# Mutating a nanobody against a LysR family regulator

The site on this LysR family transcriptional regulator from Hyphomicrobiales posed a problem of mixed chemistry. Its helices and loops placed greasy side chains beside arginines and acids, so a binder had to cover nonpolar surface without stranding charged groups. All structures and binding effects described here were computed, not measured, and may be mistaken.

Target sequence: MSARFPTSIDLRHLRYFIAAAEHGSFRKATTALDVQESAISRSVGDMEDGIGVSLFIRHPSGVNLTLAGQRFLNRTRQALDQIREATVEAAALGRAEEGHLKNGLFSNLASGFLAESVPEL

Starting nanobody: EVQLLESGGGLVQPGGSLRLSCAASGRTSSLAAMGWFRQAPGKGREFVATITLSKGTTYYGDSVKGRFTISRDNSKNTAYLQMNSLRAEDTAVYYCAALDVDLPADGHLEIKLYWGQGTQVTVSS

Modelled complex:
Amino acid sequence: MSARFPTSIDLRHLRYFIAAAEHGSFRKATTALDVQESAISRSVGDMEDGIGVSLFIRHPSGVNLTLAGQRFLNRTRQALDQIREATVEAAALGRAEEGHLKNGLFSNLASGFLAESVPEL
Amino acid sequence: EVQLLESGGGLVQPGGSLRLSCAASGRTSSLAAMGWFRQAPGKGREFVATITLSKGTTYYGDSVKGRFTISRDNSKNTAYLQMNSLRAEDTAVYYCAALDVDLPADGHLEIKLYWGQGTQVTVSS
Repeated sequence: MSARFPTSIDLRHLRYFIAAAEHGSFRKATTALDVQESAISRSVGDMEDGIGVSLFIRHPSGVNLTLAGQRFLNRTRQALDQIREATVEAAALGRAEEGHLKNGLFSNLASGFLAESVPEL
Repeated sequence: EVQLLESGGGLVQPGGSLRLSCAASGRTSSLAAMGWFRQAPGKGREFVATITLSKGTTYYGDSVKGRFTISRDNSKNTAYLQMNSLRAEDTAVYYCAALDVDLPADGHLEIKLYWGQGTQVTVSS
């Protein structure tokens, strides 16, 4: 017996889930993210179907997280923090090497639109 | 947008100390790190130090290890650079930087770097 896996979970699904959890309402979350009224409800529903569990309890005044929903939220936030830590670590290790030839994240970002400077190698 | 306000630069004798501050304001909730770069006259930009805002992990450039300490106060959205045992070669404009790693509604992670205006540190006898 295998768990049902979603065919497409992307970072957008995670952003929508987090927004719904933070606002306690799909409608408030769609306003906060400036997306179509049904986008979050559908996206969260698709994710629940793919995982095979309900992440929210729905009621007339909004939504509340289930136990599974709370655990999923905690893990999703930790994953985003790990991406942030990894991004900083990669940039720091790249900058520990000297000169403009190093391809650290900070060097690449500093050469972007607002920086207007570093030539590519 | 994120704005960075730097302070604490100045003139100091060799062996002296200075403390730089950088306060972030605006949309700060997805900031991953704050730190400093410096640029001496006629030279390229050099990484000095960074601290992650989630766990407080620190990274230092080789030329400042053991002499500089970076710290943060998340309640004030502020990072600090304590610079000890200053040398003439530490003379530079010090730029605060903040790294933003955001997950917007379209689901593509956005990485943006914000810069302060710079503060002059001069180490001279």

Numbering is sequential along each chain, with no antibody scheme applied. Initially, the nanobody's CDR1 and CDR2 loops lay along the target helix bearing Arg84, Glu85 and Val88, while CDR3 reached toward target Leu11 and Phe106. Each variant was made from, and compared with, the best design so far, called the incumbent. Mutations always refer to the binder.

## 1. Leu99Val/Leu113Pro

This CDR3 pair was predicted to be harmful. Both leucines had packed against target Phe106, and Leu113 also against target Leu109. The variant could not be placed reliably, so its contacts were unknown. Valine has less reach and proline restricts the backbone, and either could have loosened this nonpolar patch.

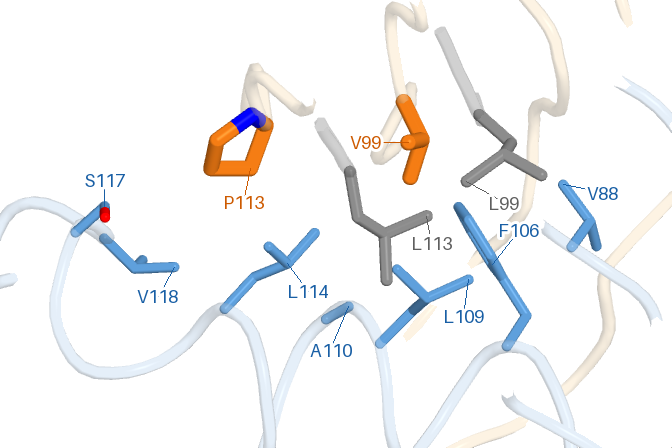
Leu113Pro and Leu99Val near target Phe106 and Leu109, with old side chains gray, new ones orange and target residues blue. Dashes in these pictures mark polar contacts in a single prediction; the description keeps to bonds found in a majority of the models.

## 2. Thr52Ile/Gly107Asp

The modelled interaction got weaker, and no dependable pose emerged. Thr52 in CDR2 had hydrogen-bonded to target Glu85 and packed on Val88, whereas Gly107 in CDR3 had only grazed target Leu11 and Arg12. Isoleucine lacks the hydroxyl that suits a carboxylate partner, although the aspartate may also have contributed.

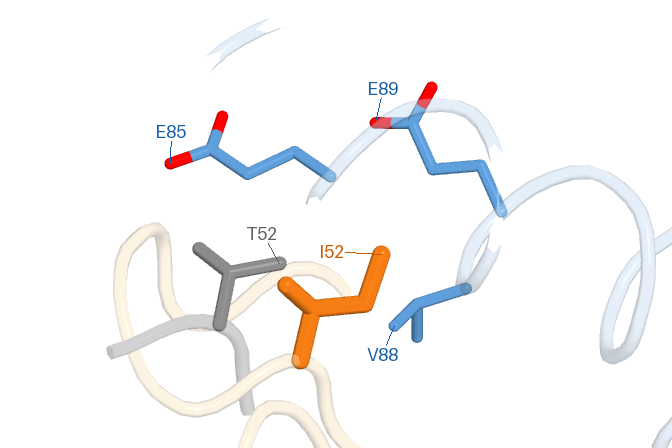
Thr52Ile beside target Glu85, Val88 and Glu89.

## 3. Thr50Val/Tyr59Gln/Leu103Met

These mutations gave a predicted loss. In CDR2, Thr50 had scarcely met the target, but Tyr59 had covered target Val88, Glu89 and Ala92. Leu103 in CDR3 had nestled against target Leu11, Arg15 and Leu80. The new arrangement was uncertain, but losing a ring and trading leucine for flexible methionine could each have impaired packing.

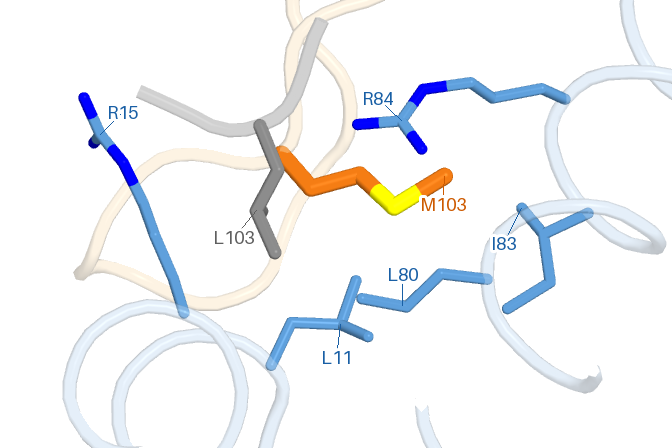
Leu103Met among target Leu11, Arg15 and Leu80.

## 4. Asp106Ser/Leu113Glu

This CDR3 variant was expected to reduce affinity, and its position on the target was unresolved. Binder Asp106 had only brushed target Arg12, while Leu113 had rested on target Phe106 and Leu109. A carboxylate might have suited those nonpolar neighbours poorly in the starting pose, but the two effects could not be separated.

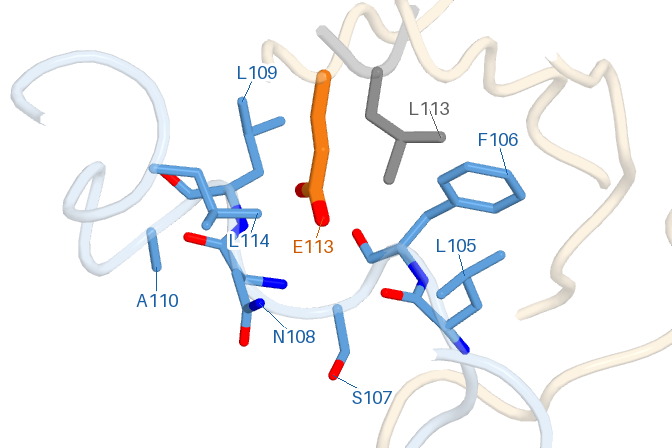
Leu113Glu near target Phe106, Leu109 and Leu114.

## 5. Val101Phe/Ala105Gln/Gly107Glu

With these CDR3 mutations, the nanobody was predicted to bind more weakly. Val101 had packed on target Arg84 and Thr87, with a backbone hydrogen bond to Arg84. Ala105 had touched target Leu33, and Gly107 had sat at the interface's edge. Every replacement was larger, so crowding was plausible, though no trustworthy pose was available to confirm it.

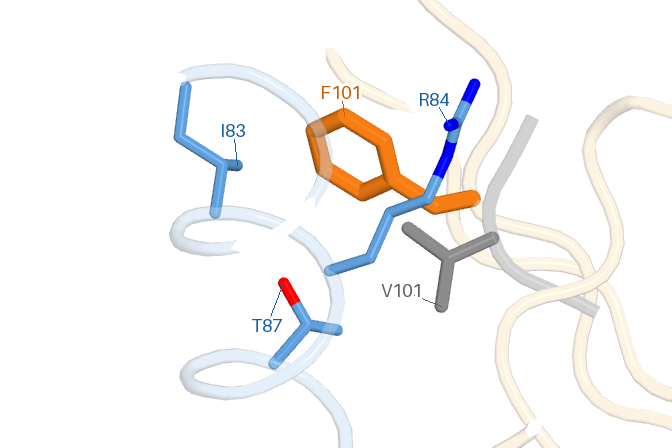
Val101Phe beside target Ile83, Arg84 and Thr87.

## 6. Ala105Asp/Gly107Trp

The result was a predicted loss, with no well-defined complex. Aspartate put a charge where alanine's methyl had met target Leu33, and tryptophan added a large ring where glycine had skimmed target Leu11 and Arg12. Either might have disturbed this stretch of CDR3.

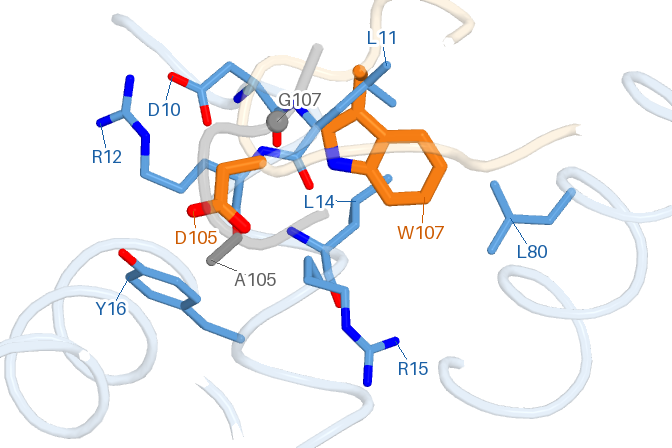
Ala105Asp and Gly107Trp near target Leu11, Arg12 and Arg15, with the variant laid onto the earlier design's pose.

## 7. Ala33Gly/Leu109Phe

This pair was expected to enhance affinity and became the incumbent. In CDR3, binder Leu109 had reached only target Leu11, whereas phenylalanine also packed on Leu80 and Ile83, apparently filling that hydrophobic patch better. In CDR1, Gly33 gave up most of alanine's contact with target Val88.

The pose shifted as well. Binder Ser54 gained a backbone hydrogen bond to Glu85, Tyr59 left Val88 and hydrogen-bonded to Glu89, and Leu99 met Thr87, while framework Phe37 lost target Phe106. Neither mutation could be credited alone.

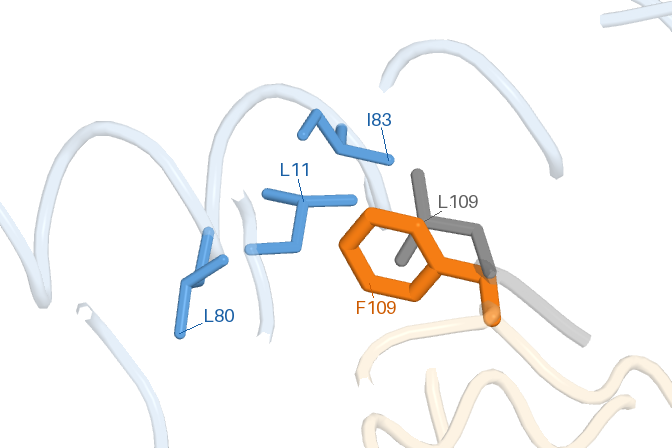
Leu109Phe against target Leu11, Leu80 and Ile83.

## 8. Tyr59Leu/Leu113Glu

The variant was predicted to bind more tightly, and both mutations were kept. Leu59 gave up tyrosine's hydrogen bond to target Glu89 but packed on Ala92 and Leu93. Binder Leu113 no longer had a steady partner in the incumbent, and its replacement formed a salt bridge with target Arg95. As the pose moved, framework Phe47 exchanged Arg95 for Ala92, and binder Ser54 hydrogen-bonded to Asp81.

Leu113Glu had also been part of variant 4. The opposite outcome might have reflected its different companion mutation, or the fact that glutamate no longer displaced a well-packed leucine.

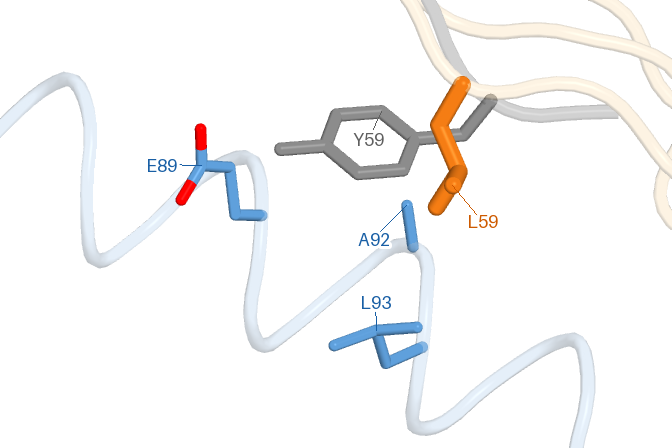
Tyr59Leu beside target Glu89, Ala92 and Leu93.

## 9. Gly107Ile

This single mutation produced a large predicted loss and left the binding mode undetermined. Glycine's faint contact with target Leu11 and Arg12 could hardly explain that. More likely, CDR3 needed glycine's backbone freedom here, which would also fit the aspartate, glutamate and tryptophan variants.

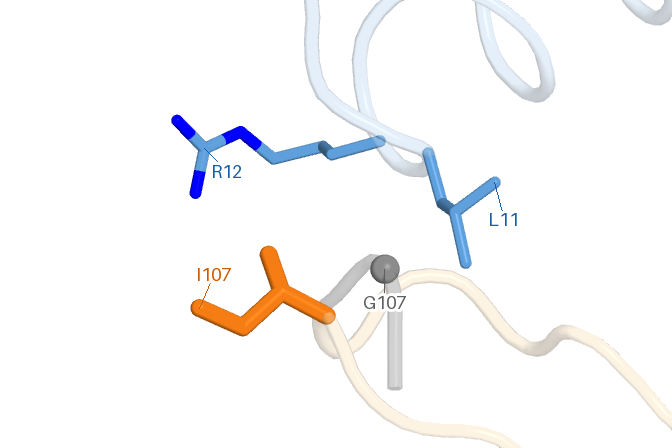
Gly107Ile near target Leu11 and Arg12.

## 10. Pro104Gly

The modelled interaction got stronger, and Gly104 was carried forward. Proline and glycine alike made only glancing contact with target Arg15, so the contacts did not explain the gain. Removing the proline ring may have let CDR3 relax beside Leu103.

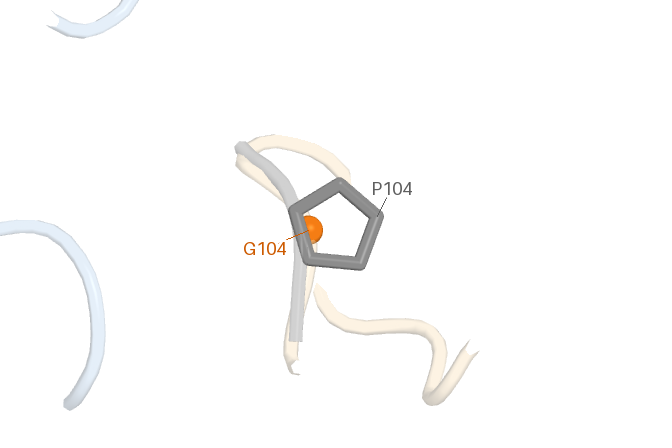
Pro104Gly, with no target residue close enough to be drawn.

## 11. Leu53Trp/Leu59Phe/His108Tyr

The combination was predicted to be helpful and replaced the incumbent. Phe59 retained leucine's packing on target Ala92 and Leu93 and extended it to Glu89, consistent with a broad ring covering more of the helix. Trp53 in CDR2, like leucine, hardly touched target Glu85, and neither residue at CDR3 position 108 held a steady contact.

Another shift brought framework Phe37 and Arg45 onto target Gly112 and Ser111, respectively, while binder Phe47 and Thr50 left Ala92. Phe59 offered the most direct explanation, but was not tested alone.

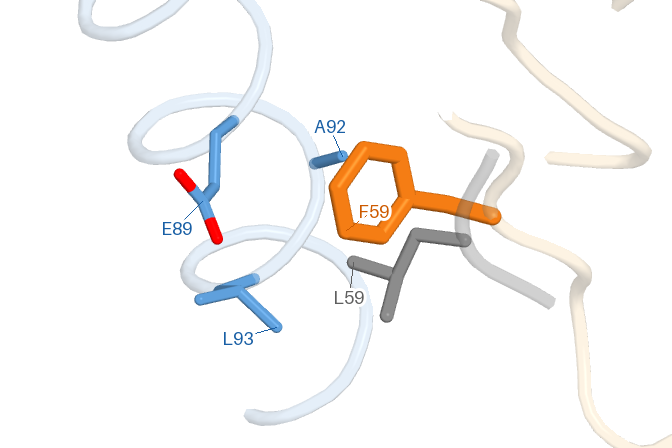
Leu59Phe against target Glu89, Ala92 and Leu93.

## 12. Gly33Phe/Leu103Gln

These mutations were expected to reduce affinity sharply, and no credible pose was found. Gly33 had lain just within reach of target Val88 and Phe113, perhaps leaving too little room for a ring. Leu103 had packed on target Leu11, Arg15 and Leu80, with a backbone hydrogen bond to Arg15. Glutamine's polar amide probably suited those leucines poorly.

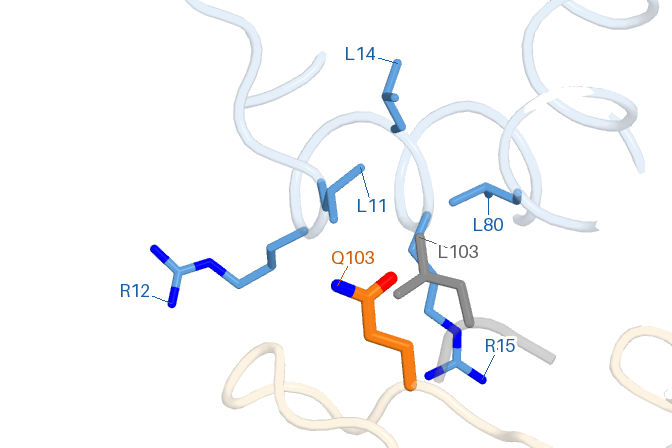
Leu103Gln among target Leu11, Arg15 and Leu80.

## 13. Leu103Asp/Ala105Phe/Phe109Met

A large predicted loss followed, without a settled pose. Binder Leu103 and Phe109 had jointly covered target Leu11 and Leu80, and Ala105 had touched Leu33. Aspartate brought charge to a greasy patch, methionine removed the ring, and phenylalanine demanded more space than alanine. Nearby target Arg15 apparently did not compensate by pairing with the acid.

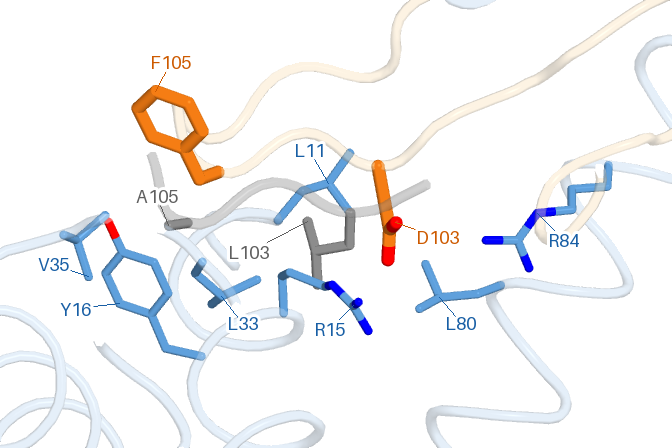
Leu103Asp and Ala105Phe near target Leu11, Arg15, Leu33 and Leu80.

## 14. Leu99Tyr/Gly107Phe

This variant was predicted to bind far more weakly. Leu99 had by now been seated against target Val88, Phe113 and Leu114, but tyrosine packed on Phe106 instead. Phe107 gained packing on target Arg12 and Tyr16. The shifted pose lost the framework contacts with target Ser111 and Gly112, along with binder Glu113's hydrogen bond to the Leu114 backbone. The new aromatic contacts seemingly failed to repay these disruptions.

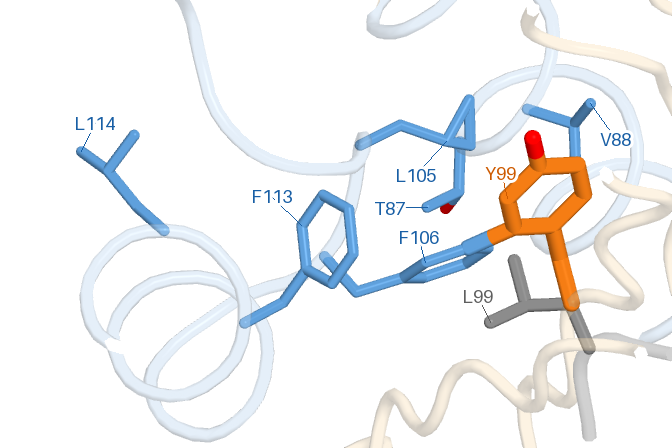
Leu99Tyr near target Val88, Phe106, Phe113 and Leu114.

## 15. Ser30Tyr/Ala32Trp

This CDR1 pair was predicted to be very harmful. Ser30 had made a backbone hydrogen bond to target Arg84, and Ala32 had packed on the same arginine. In a different pose, Tyr30 merely skirted target Arg15, Glu22 and Arg84, while Trp32 hydrogen-bonded to Glu85 and packed on target Val88 and Leu109. The added bulk probably prevented the original close approach to Arg84.

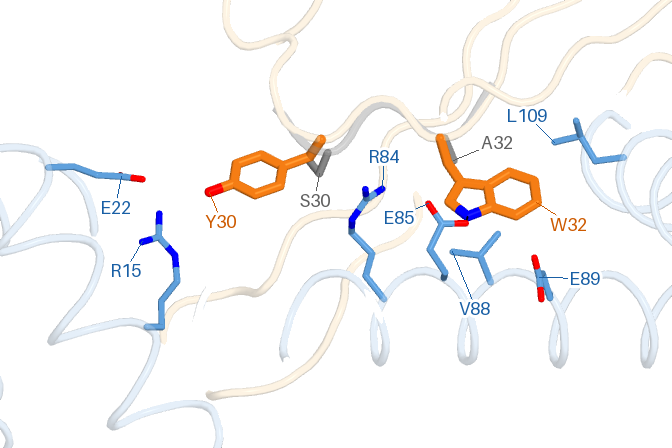
Ala32Trp and Ser30Tyr near target Arg84, Glu85 and Val88, with the old binder laid onto the new pose.

## What the target wants from a binder

Variant 11 was the best design overall, with a confidently modelled interface and a large predicted gain over the start. It carried Ala33Gly/Leu53Trp/Tyr59Phe/Pro104Gly/His108Tyr/Leu109Phe/Leu113Glu.

Final nanobody: EVQLLESGGGLVQPGGSLRLSCAASGRTSSLAGMGWFRQAPGKGREFVATITWSKGTTFYGDSVKGRFTISRDNSKNTAYLQMNSLRAEDTAVYYCAALDVDLGADGYFEIKEYWGQGTQVTVSS

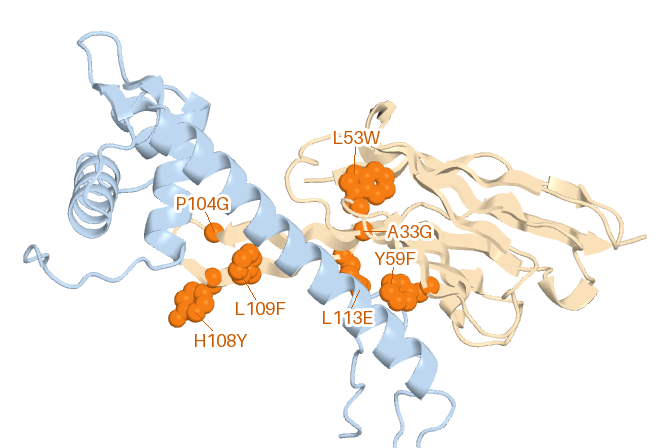
The final complex, with the target pale blue, the binder pale orange and side chains that differ from the start as orange spheres.

The predictions favored hydrophobic side chains at binder Leu103 and Phe109 over target Leu11 and Leu80, at Leu99 against Val88, Phe113 and Leu114, and at Phe59 along Ala92 and Leu93. Target Arg84 was served by compact Ser30, Ala32 and Val101, and Glu85 by hydrogen bonds from the Thr52 side chain and the Ser54 and Lys55 backbone. Binder Glu113 ended up hydrogen-bonded to the backbone of target Phe113 and Leu114, without its earlier salt bridge and with a possibly unfavorable charge near Glu116.

The clearest preferences, each tested alone, were for glycine over proline at binder position 104 and over isoleucine at 107. With less certainty, because the mutations came in groups, the predictions argued against bulk in CDR1 or at 101 and 105, polar residues at 103, and replacing Leu99 or Thr52.